# Changing an antibody's contacts with an Acaryochloris DUF1830 protein

The surface this antibody Fv covered on its target, a DUF1830 domain-containing protein from Acaryochloris, had two distinct sides. One was a short, arginine-bearing helix with a trailing loop, met mainly by the heavy chain. The other was a stretch of strands carrying a histidine and acidic side chains, met mainly by the light chain.

Target sequence: MIKTLESQPTQLTFCSYCNPSPRVQVVRITNIKNWYFERVVFPQQTLVFDAPRTAHLEIHSSEIATAIQVDCIPCRRLAVKTV

Starting antibody: VH: EVQLVESGGGLVQPGGSLRLSCAASGFTFSDYEMNWVRQAPGKGLEWVGEILIKDKSYTTHYAESVKGRFTISRDDSKNSLYLQMNSLKTEDTAVYYCARGPAAYTYGSPYKYLFDPWGQGTTVTVSS VL: DIVMTQTPLSLSVTPGQPASISCKSSQSLWTSKGKIFLNWVLQKPGQSPQRLIYEGSNRSSGVPDRFSGSGSGTDFTLKISRVEAEDVGVYYCMQSYDLYTFGQGTKLEIK

The predicted pose of the binder on its target:
Amino acid sequence: MIKTLESQPTQLTFCSYCNPSPRVQVVRITNIKNWYFERVVFPQQTLVFDAPRTAHLEIHSSEIATAIQVDCIPCRRLAVKTV
Amino acid sequence: EVQLVESGGGLVQPGGSLRLSCAASGFTFSDYEMNWVRQAPGKGLEWVGEILIKDKSYTTHYAESVKGRFTISRDDSKNSLYLQMNSLKTEDTAVYYCARGPAAYTYGSPYKYLFDPWGQGTTVTVSS
Amino acid sequence: DIVMTQTPLSLSVTPGQPASISCKSSQSLWTSKGKIFLNWVLQKPGQSPQRLIYEGSNRSSGVPDRFSGSGSGTDFTLKISRVEAEDVGVYYCMQSYDLYTFGQGTKLEIK
């Protein structure tokens, strides 16, 4: 079997994340090679997305002057069944 | 007092089915993911599977050794966790424990109660 | 799948002496925030398992301070500064990075 960098069979998980804080967040996935993901999530906004089960979602929250990473959530804990 | 109590274990023939229950008390059951873990006689601990909360559609994940044969469910109104075991094999013989998973929504400390507590276990014997 | 390897698999300790248990993972168990997805569980003889340490180094309520967890990356250690008779049992490390996987266990006995 010939493998390519971008054609890996990835078991993707459909995920849902809700920003429960009163602050704007930036969320990122950085622990998966060749996987770029970054989104702004407003207070009480729900973000839906696909990610590898092994991915971790970093939660960065705006404080005073800069965003500070406040959490890191395994995406499998954000998994939902598709409607 | 936080407590988990398993029941439903017994003797079953290969190819048979059995349903285990876990009754929870002393905490808000619906806020926590839940797990099943088993221990074969004289062996170590093996994670069986998890079930997430209602907001995550009760999504389940399983160890490969049981996938397709075991089904985890929960009834939040009864504070109960279930394990339906089908197509049982002799290697499924074990003590089965339920254990609390991480809290669904706590900033900074969702893992504070991961696998805390465990139930007392219920014994499943798969033998002809 | 993340493989967890414990060493030693068995150890015998004179009461009052220290003990150290190593756990190695097949991949890193921490993230950029420094959160550690490594836990320790004790099963005393005839009892259900009980969690000792979560997130690498945090003791569960009621766990004596003679127990400490440390490590980073793929190498983790549980230390008991002075072993007592009540510490006998089997110790498991467990990763929580991707699903859950236990090490093989380390049986602690009193000499």

All structures and binding effects here came from computational prediction, not from experiments. Antibody residues carry H: or L: for the heavy or light chain, and target residues have no prefix. Numbering is sequential along each chain and follows no antibody scheme.

## Design 1: L:S32I

Per the model, L:S32I in CDR-L1 probably left recognition of the target intact. The serine had hydrogen bonded to E58 and Q69, whereas isoleucine, which has no hydroxyl, only grazed Q69. Elsewhere, H:S57 gained a hydrogen bond to the K81 backbone. The serine's bonds were apparently either worth little or offset, and the starting design remained the running best.

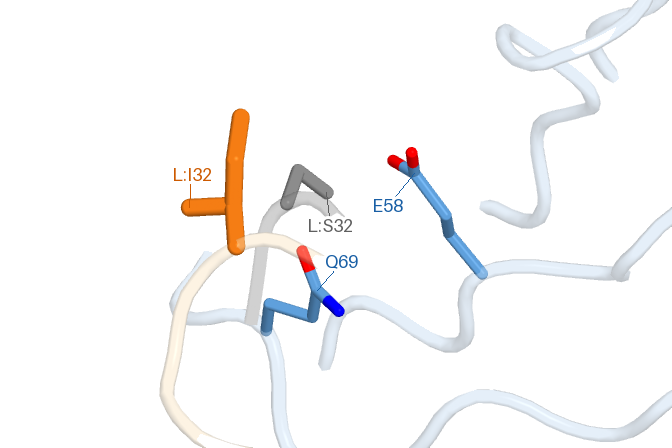
L:S32I beside E58 and Q69, with the old side chain in gray, the new one in orange and target residues in blue. The close-ups each come from a single predicted structure, whose polar contacts are dashed; the text goes by what most predictions agree on, which may be fewer bonds.

## Design 2: H:K56R

The predicted outcome of H:K56R in CDR-H2 was an improvement. Lysine had hydrogen bonded to the S16 backbone and rested against L78, A79 and V80. Arginine kept the S16 bond and also reached the backbone of R77 and L78, although the V80 contact and the bond from H:T59 to A79 disappeared.

A guanidinium group can donate hydrogen bonds in several directions, which plausibly suited the carbonyls at the end of the helix. This became the running best.

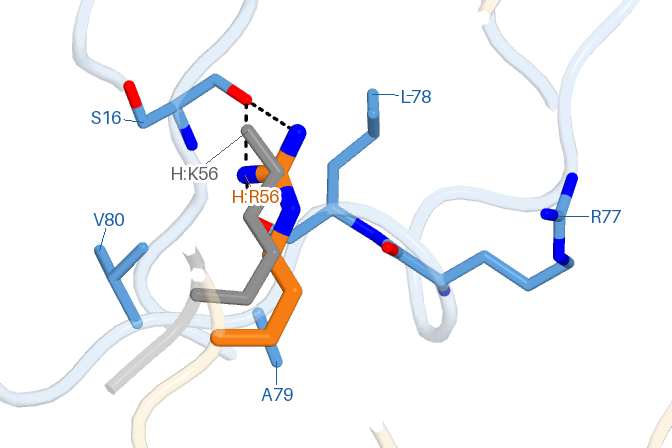
H:K56R with target residues S16, R77, L78, A79 and V80.

## Design 3: H:Y111Q and L:L99Y

With H:Y111Q and L:L99Y together, modelled binding worsened. In CDR-H3, glutamine gave up the tyrosine's faint contact with P74 and R77. In CDR-L3, the new tyrosine lay against R53 and R76, as leucine had.

Around it, R76 lost its salt bridge to H:E50 and bonded to the backbone of L:S96 and L:Y97, while L:D1 paired with R53. The larger ring may have disturbed the setting of R76, but the changes were not separated. Neither was kept.

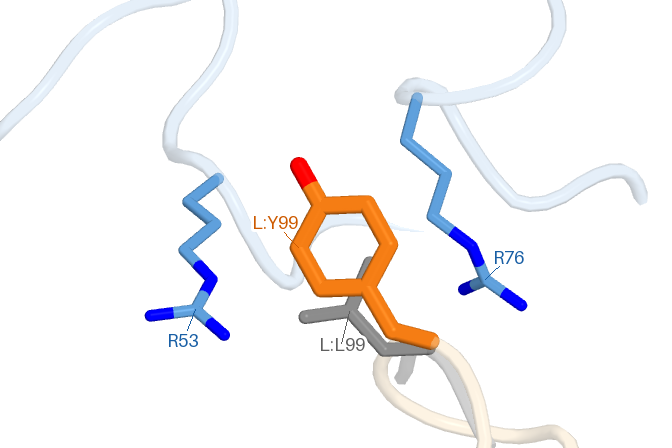
L:L99Y with target residues R53 and R76.

## Design 4: H:A103G and H:T106S

H:A103G and H:T106S, both in CDR-H3, probably made little difference to recognition, according to the model. H:A103 had bonded to R77 through its backbone, and glycine did the same. Serine lost the threonine's packing against Y17 and I73 and only brushed D71, while H:Y107 picked up contact with S21. Neither lost methyl group seemed essential, and the running best stayed as it was.

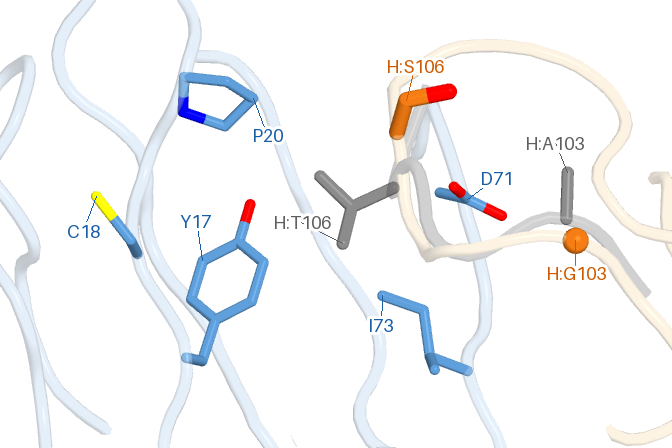
H:T106S and H:A103G with target residues Y17, C18, P20, D71 and I73.

## Design 5: H:S57L and L:L99D

The computed result of H:S57L with L:L99D was a loss in binding. In CDR-H2, leucine stayed against K81 but hydrogen bonded through its own backbone, in place of the serine's side-chain bond. In CDR-L3, aspartate exchanged packing against R53 and R76 for a salt bridge to R53. Losing that nonpolar cover may have outweighed the new charge pair, though this design alone could not assign the blame. Both changes were dropped.

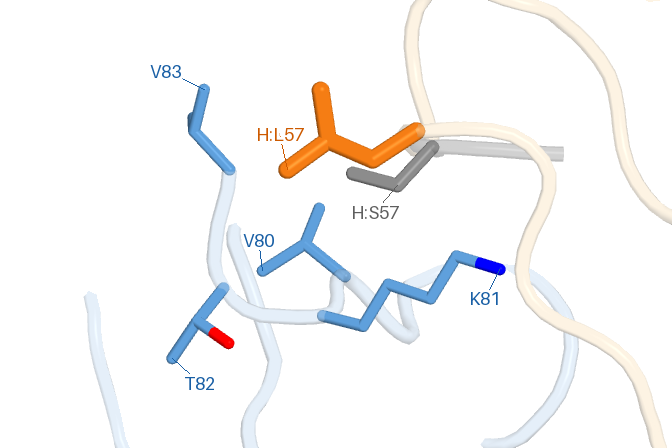
H:S57L with target residues V80, K81, T82 and V83.

## Design 6: H:R56T and L:F37L

When H:R56T was paired with L:F37L, predicted binding weakened. Threonine sat against L78, A79 and V80 but made none of the arginine's hydrogen bonds to the target backbone. In CDR-L1, phenylalanine had covered H56 and P74, whereas leucine hardly reached H56. The salt bridge from L:K35 to D71 also went.

Both replacements were smaller than the originals, so lost reach at either site could explain the result. Neither was carried forward.

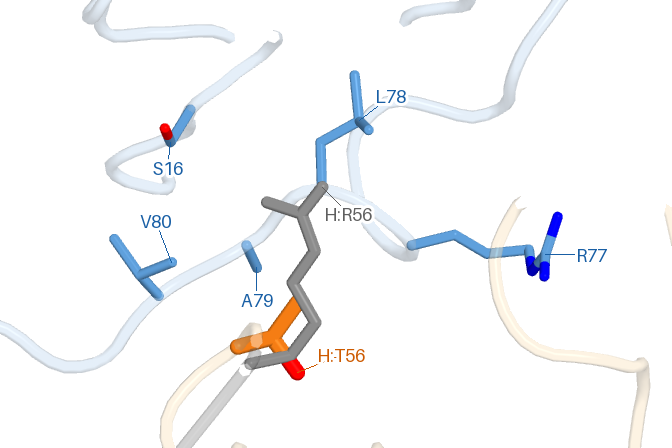
H:R56T with target residues S16, R77, L78, A79 and V80.

## Design 7: L:T31R and L:S32I

Per the model, L:T31R with L:S32I probably enhanced recognition, and by a large margin. In the running best, neither CDR-L1 position had held a stable contact. Arginine now formed a salt bridge with E58, hydrogen bonded to T30 and lay along N31, H56 and C72. Isoleucine settled against E58 and V70.

A long, positive side chain seemed well matched to this site, spanning the strands and meeting their acidic residue. Since L:S32I alone had been neutral earlier, arginine was the likelier driver, although the pair may have cooperated. Both entered the running best.

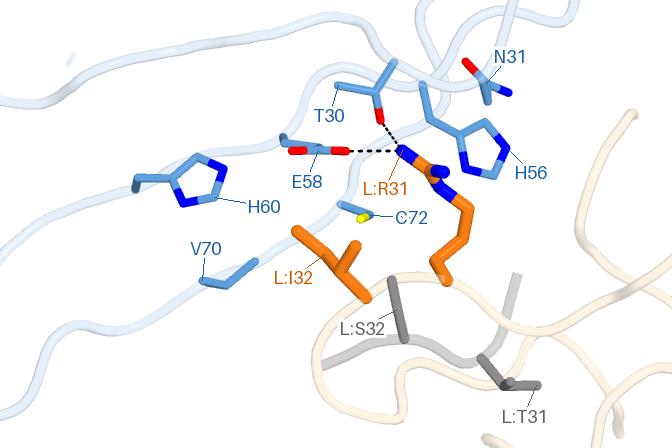
L:T31R and L:S32I with target residues T30, N31, H56, E58, H60, V70 and C72.

## Design 8: H:Y107L and L:L99K

The expected effect of H:Y107L plus L:L99K was poorer engagement of the target. The CDR-H3 tyrosine had only skimmed Q69, and leucine found no lasting partner. Lysine still touched R53 but lost the packing against R76 and placed its positive charge near that of R53. H:R56 also lost its bond to R77. Repulsion was a reasonable suspect, though the heavy-chain change could have contributed. The running best was unchanged.

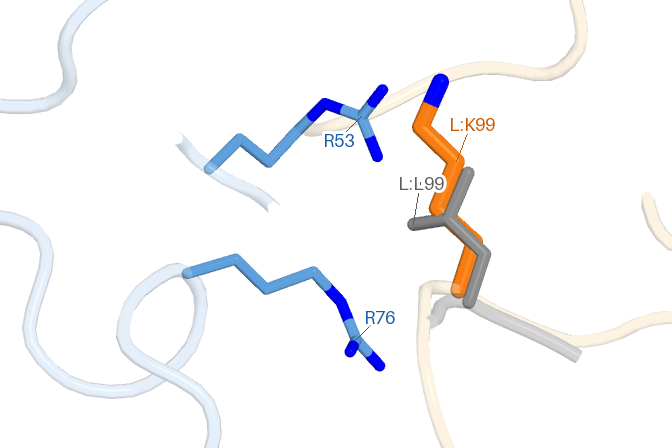
L:L99K with target residues R53 and R76.

## Design 9: L:L99D

With L:L99D on its own, modelled binding became far worse. Aspartate again paired with R53 and gave up the leucine's packing against R53 and R76. Meanwhile, neighboring L:D98 lost its own salt bridge to R53, and L:R31 lost contact with N31 and H56.

The new charge pair thus appeared merely to replace an existing one, at the cost of nonpolar contact. Arginines have greasy stems as well as charged tips, so an acid need not be their best neighbor. Leucine stayed.

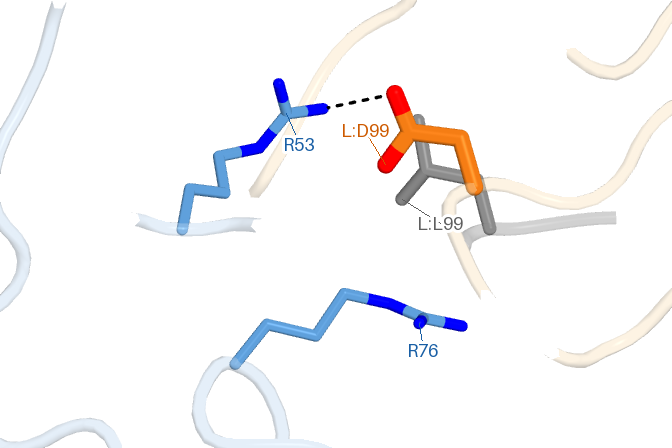
L:L99D with target residues R53 and R76.

## Design 10: L:Y97I

According to the model, L:Y97I in CDR-L3 probably impaired recognition severely. Isoleucine preserved both the backbone hydrogen bond to H56 and packing against it, but could not replace the tyrosine's bond to N31. L:R31 also lost its bond to T30, while H:Y107 gained contact with P20. The tyrosine's ring and hydroxyl may have both engaged the target and helped position the nearby L:R31. The change was discarded.

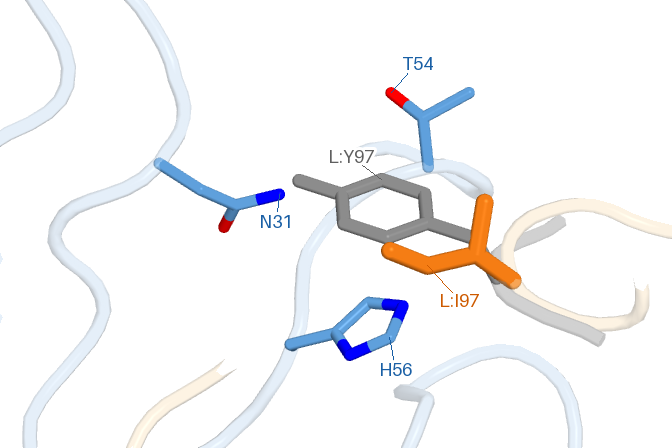
L:Y97I with target residues N31, T54 and H56.

## Design 11: H:R56K

The predicted outcome of the reversion H:R56K was essentially no change. Lysine kept the S16 bond and L78 contact, lost the bonds to R77 and L78, and touched V80 instead of A79. H:T59 regained its bond to the A79 backbone and H:S57 met V80, which may have compensated. Arginine's earlier advantage therefore seemed to depend on the rest of the interface, but it remained in the running best.

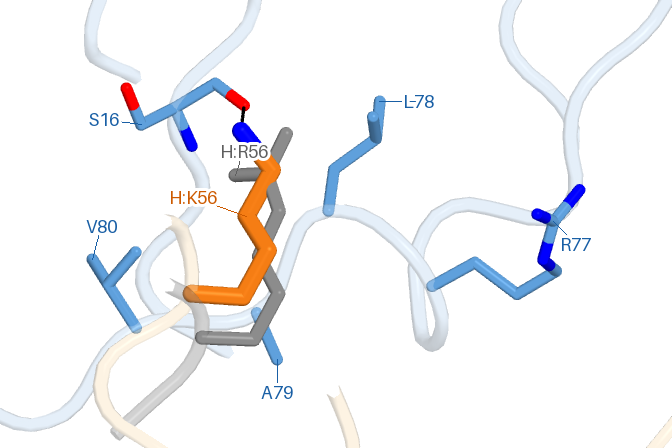
H:R56K with target residues S16, R77, L78, A79 and V80.

## Design 12: H:A103P and H:Y113P

With H:A103P and H:Y113P in CDR-H3, computed binding improved. The changed residues' own contacts did not explain it: H:P103 kept the backbone bond to R77, and neither H:Y113 nor H:P113 engaged the target consistently.

Between them, however, H:Y105 gained packing against I59 and D71, and H:Y107 against P20. Proline restricts the backbone, so one or both changes may have favored a loop shape that presented these tyrosines better. Both joined the running best.

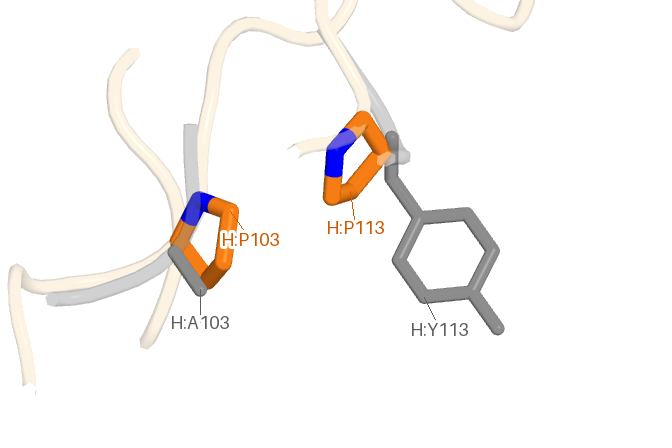
H:A103P and H:Y113P, with no target residue near enough to be drawn.

## Design 13: H:S57D and L:R31S

Per the model, H:S57D with L:R31S probably weakened recognition. Aspartate retained the serine's contacts with K81 and added a bond through its own backbone. In CDR-L1, serine touched only C72, giving up the E58 salt bridge, the hydrogen bonds to T30 and H56, and packing against N31 and H56. H:R56 also lost its R77 bond. Removing the arginine looked like the main cost, though it was not tested alone. Neither change was kept.

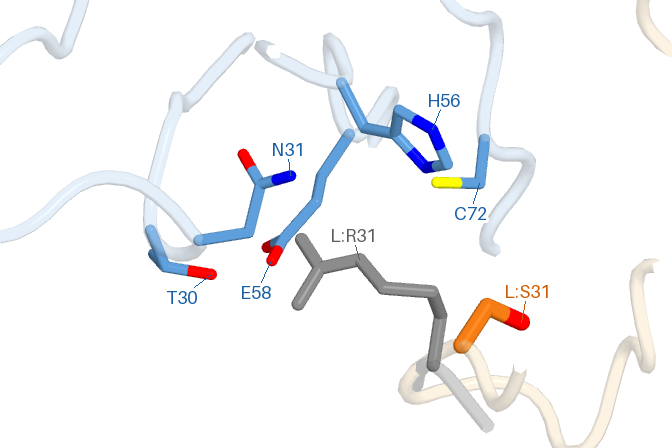
L:R31S with target residues T30, N31, H56, E58 and C72.

## Design 14: H:E50Q

The modelled consequence of H:E50Q in CDR-H2 was a large loss in binding. Glutamine is about the size of glutamate but uncharged, and the salt bridge to R76 vanished. R76 paired with L:D98 instead, while H:R56 lost its bond to L78, H:S57 its bond to K81, and H:Y105 its contact with I59. Removing the charge seemed to unsettle the heavy chain's fit well beyond this site. Glutamate was retained.

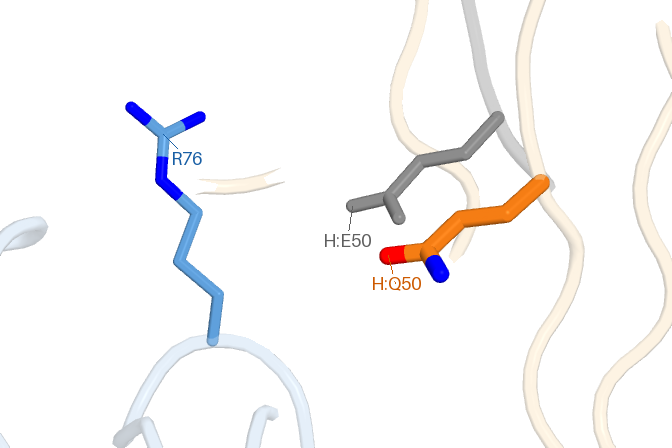
H:E50Q with target residue R76.

## Design 15: H:S57N and L:R31F

When H:S57N was combined with L:R31F, predicted binding declined. Asparagine reproduced the serine's contacts with K81, and H:T59 gained a bond to that residue's backbone, while H:R56 lost its bond to R77. Phenylalanine held none of the contacts that L:R31 had made. Bulk alone apparently could not replace a flexible, charged hydrogen bond donor, although the paired change left some doubt. The running best stood.

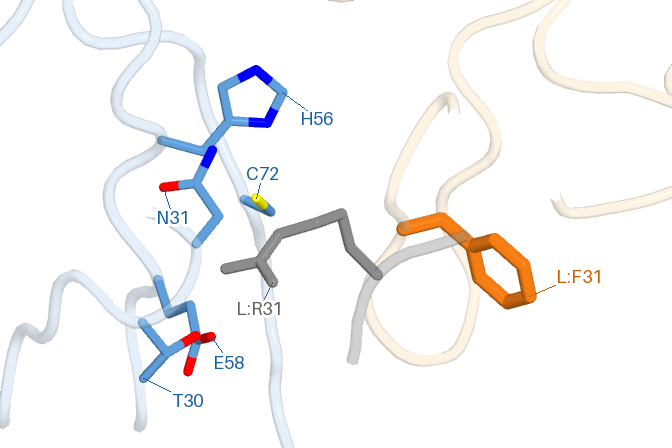
L:R31F with target residues T30, N31, H56, E58 and C72.

## Design 16: H:E50D

According to the model, H:E50D probably left recognition about the same. The shorter aspartate lost the salt bridge to R76, which also parted from L:L99 and L:Y100 and bonded to the backbone of L:S96 and L:Y97.

Both glutamine and aspartate had now broken this bridge, yet only glutamine was penalized. Negative charge near R76 may therefore have mattered more than the direct pairing, perhaps helped by the new backbone bonds. The running best kept glutamate.

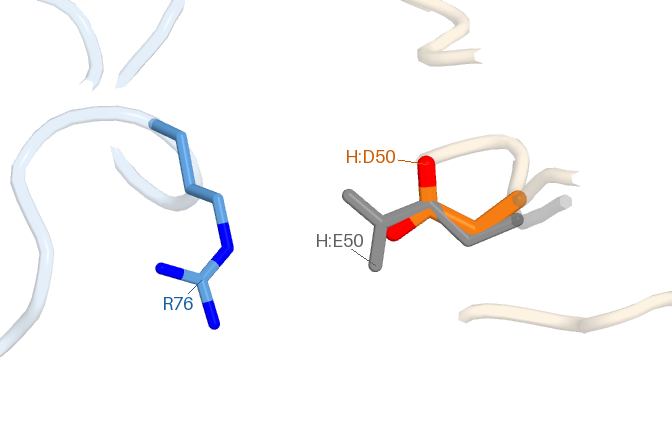
H:E50D with target residue R76.

## The resulting antibody

The best design overall was design 12, carrying H:K56R, H:A103P, H:Y113P, L:T31R and L:S32I. It was predicted to bind far better than the start, with a confidently modelled interface.

Final antibody: VH: EVQLVESGGGLVQPGGSLRLSCAASGFTFSDYEMNWVRQAPGKGLEWVGEILIKDRSYTTHYAESVKGRFTISRDDSKNSLYLQMNSLKTEDTAVYYCARGPPAYTYGSPYKPLFDPWGQGTTVTVSS VL: DIVMTQTPLSLSVTPGQPASISCKSSQSLWRIKGKIFLNWVLQKPGQSPQRLIYEGSNRSSGVPDRFSGSGSGTDFTLKISRVEAEDVGVYYCMQSYDLYTFGQGTKLEIK

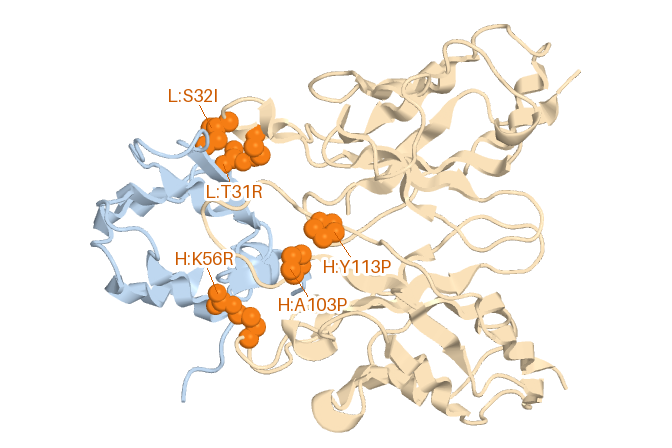
The whole final complex, with the target in pale blue, the antibody in pale orange and side chains that differ from the start as orange spheres.

## What this target wants from a binder

At the helix, the predictions favored negative charge together with nonpolar cover. H:E33 paired with R77 and H:E50 with R76, while L:L99 lay against R53 and R76. Aspartate could stand in for H:E50. The backbone around S16 and the helix end suited a long, basic donor, with H:R56 ahead of lysine early and level with it later.

On the strands, they favored L:R31 reaching E58, accompanied by L:I32, and tyrosine at L:Y97 reaching N31. L:F37 supplied aromatic packing against H56 and P74. In CDR-H3, the proline pair was favored, possibly for positioning H:Y105 and H:Y107.

The clearest things to avoid, by prediction, were neutralizing H:E50, making L:L99 acidic and replacing L:Y97 with isoleucine. Serine or phenylalanine at L:R31, lysine or tyrosine at L:L99, and H:R56T with L:F37L were also disfavored, but only in designs with paired changes, so their individual costs remained uncertain.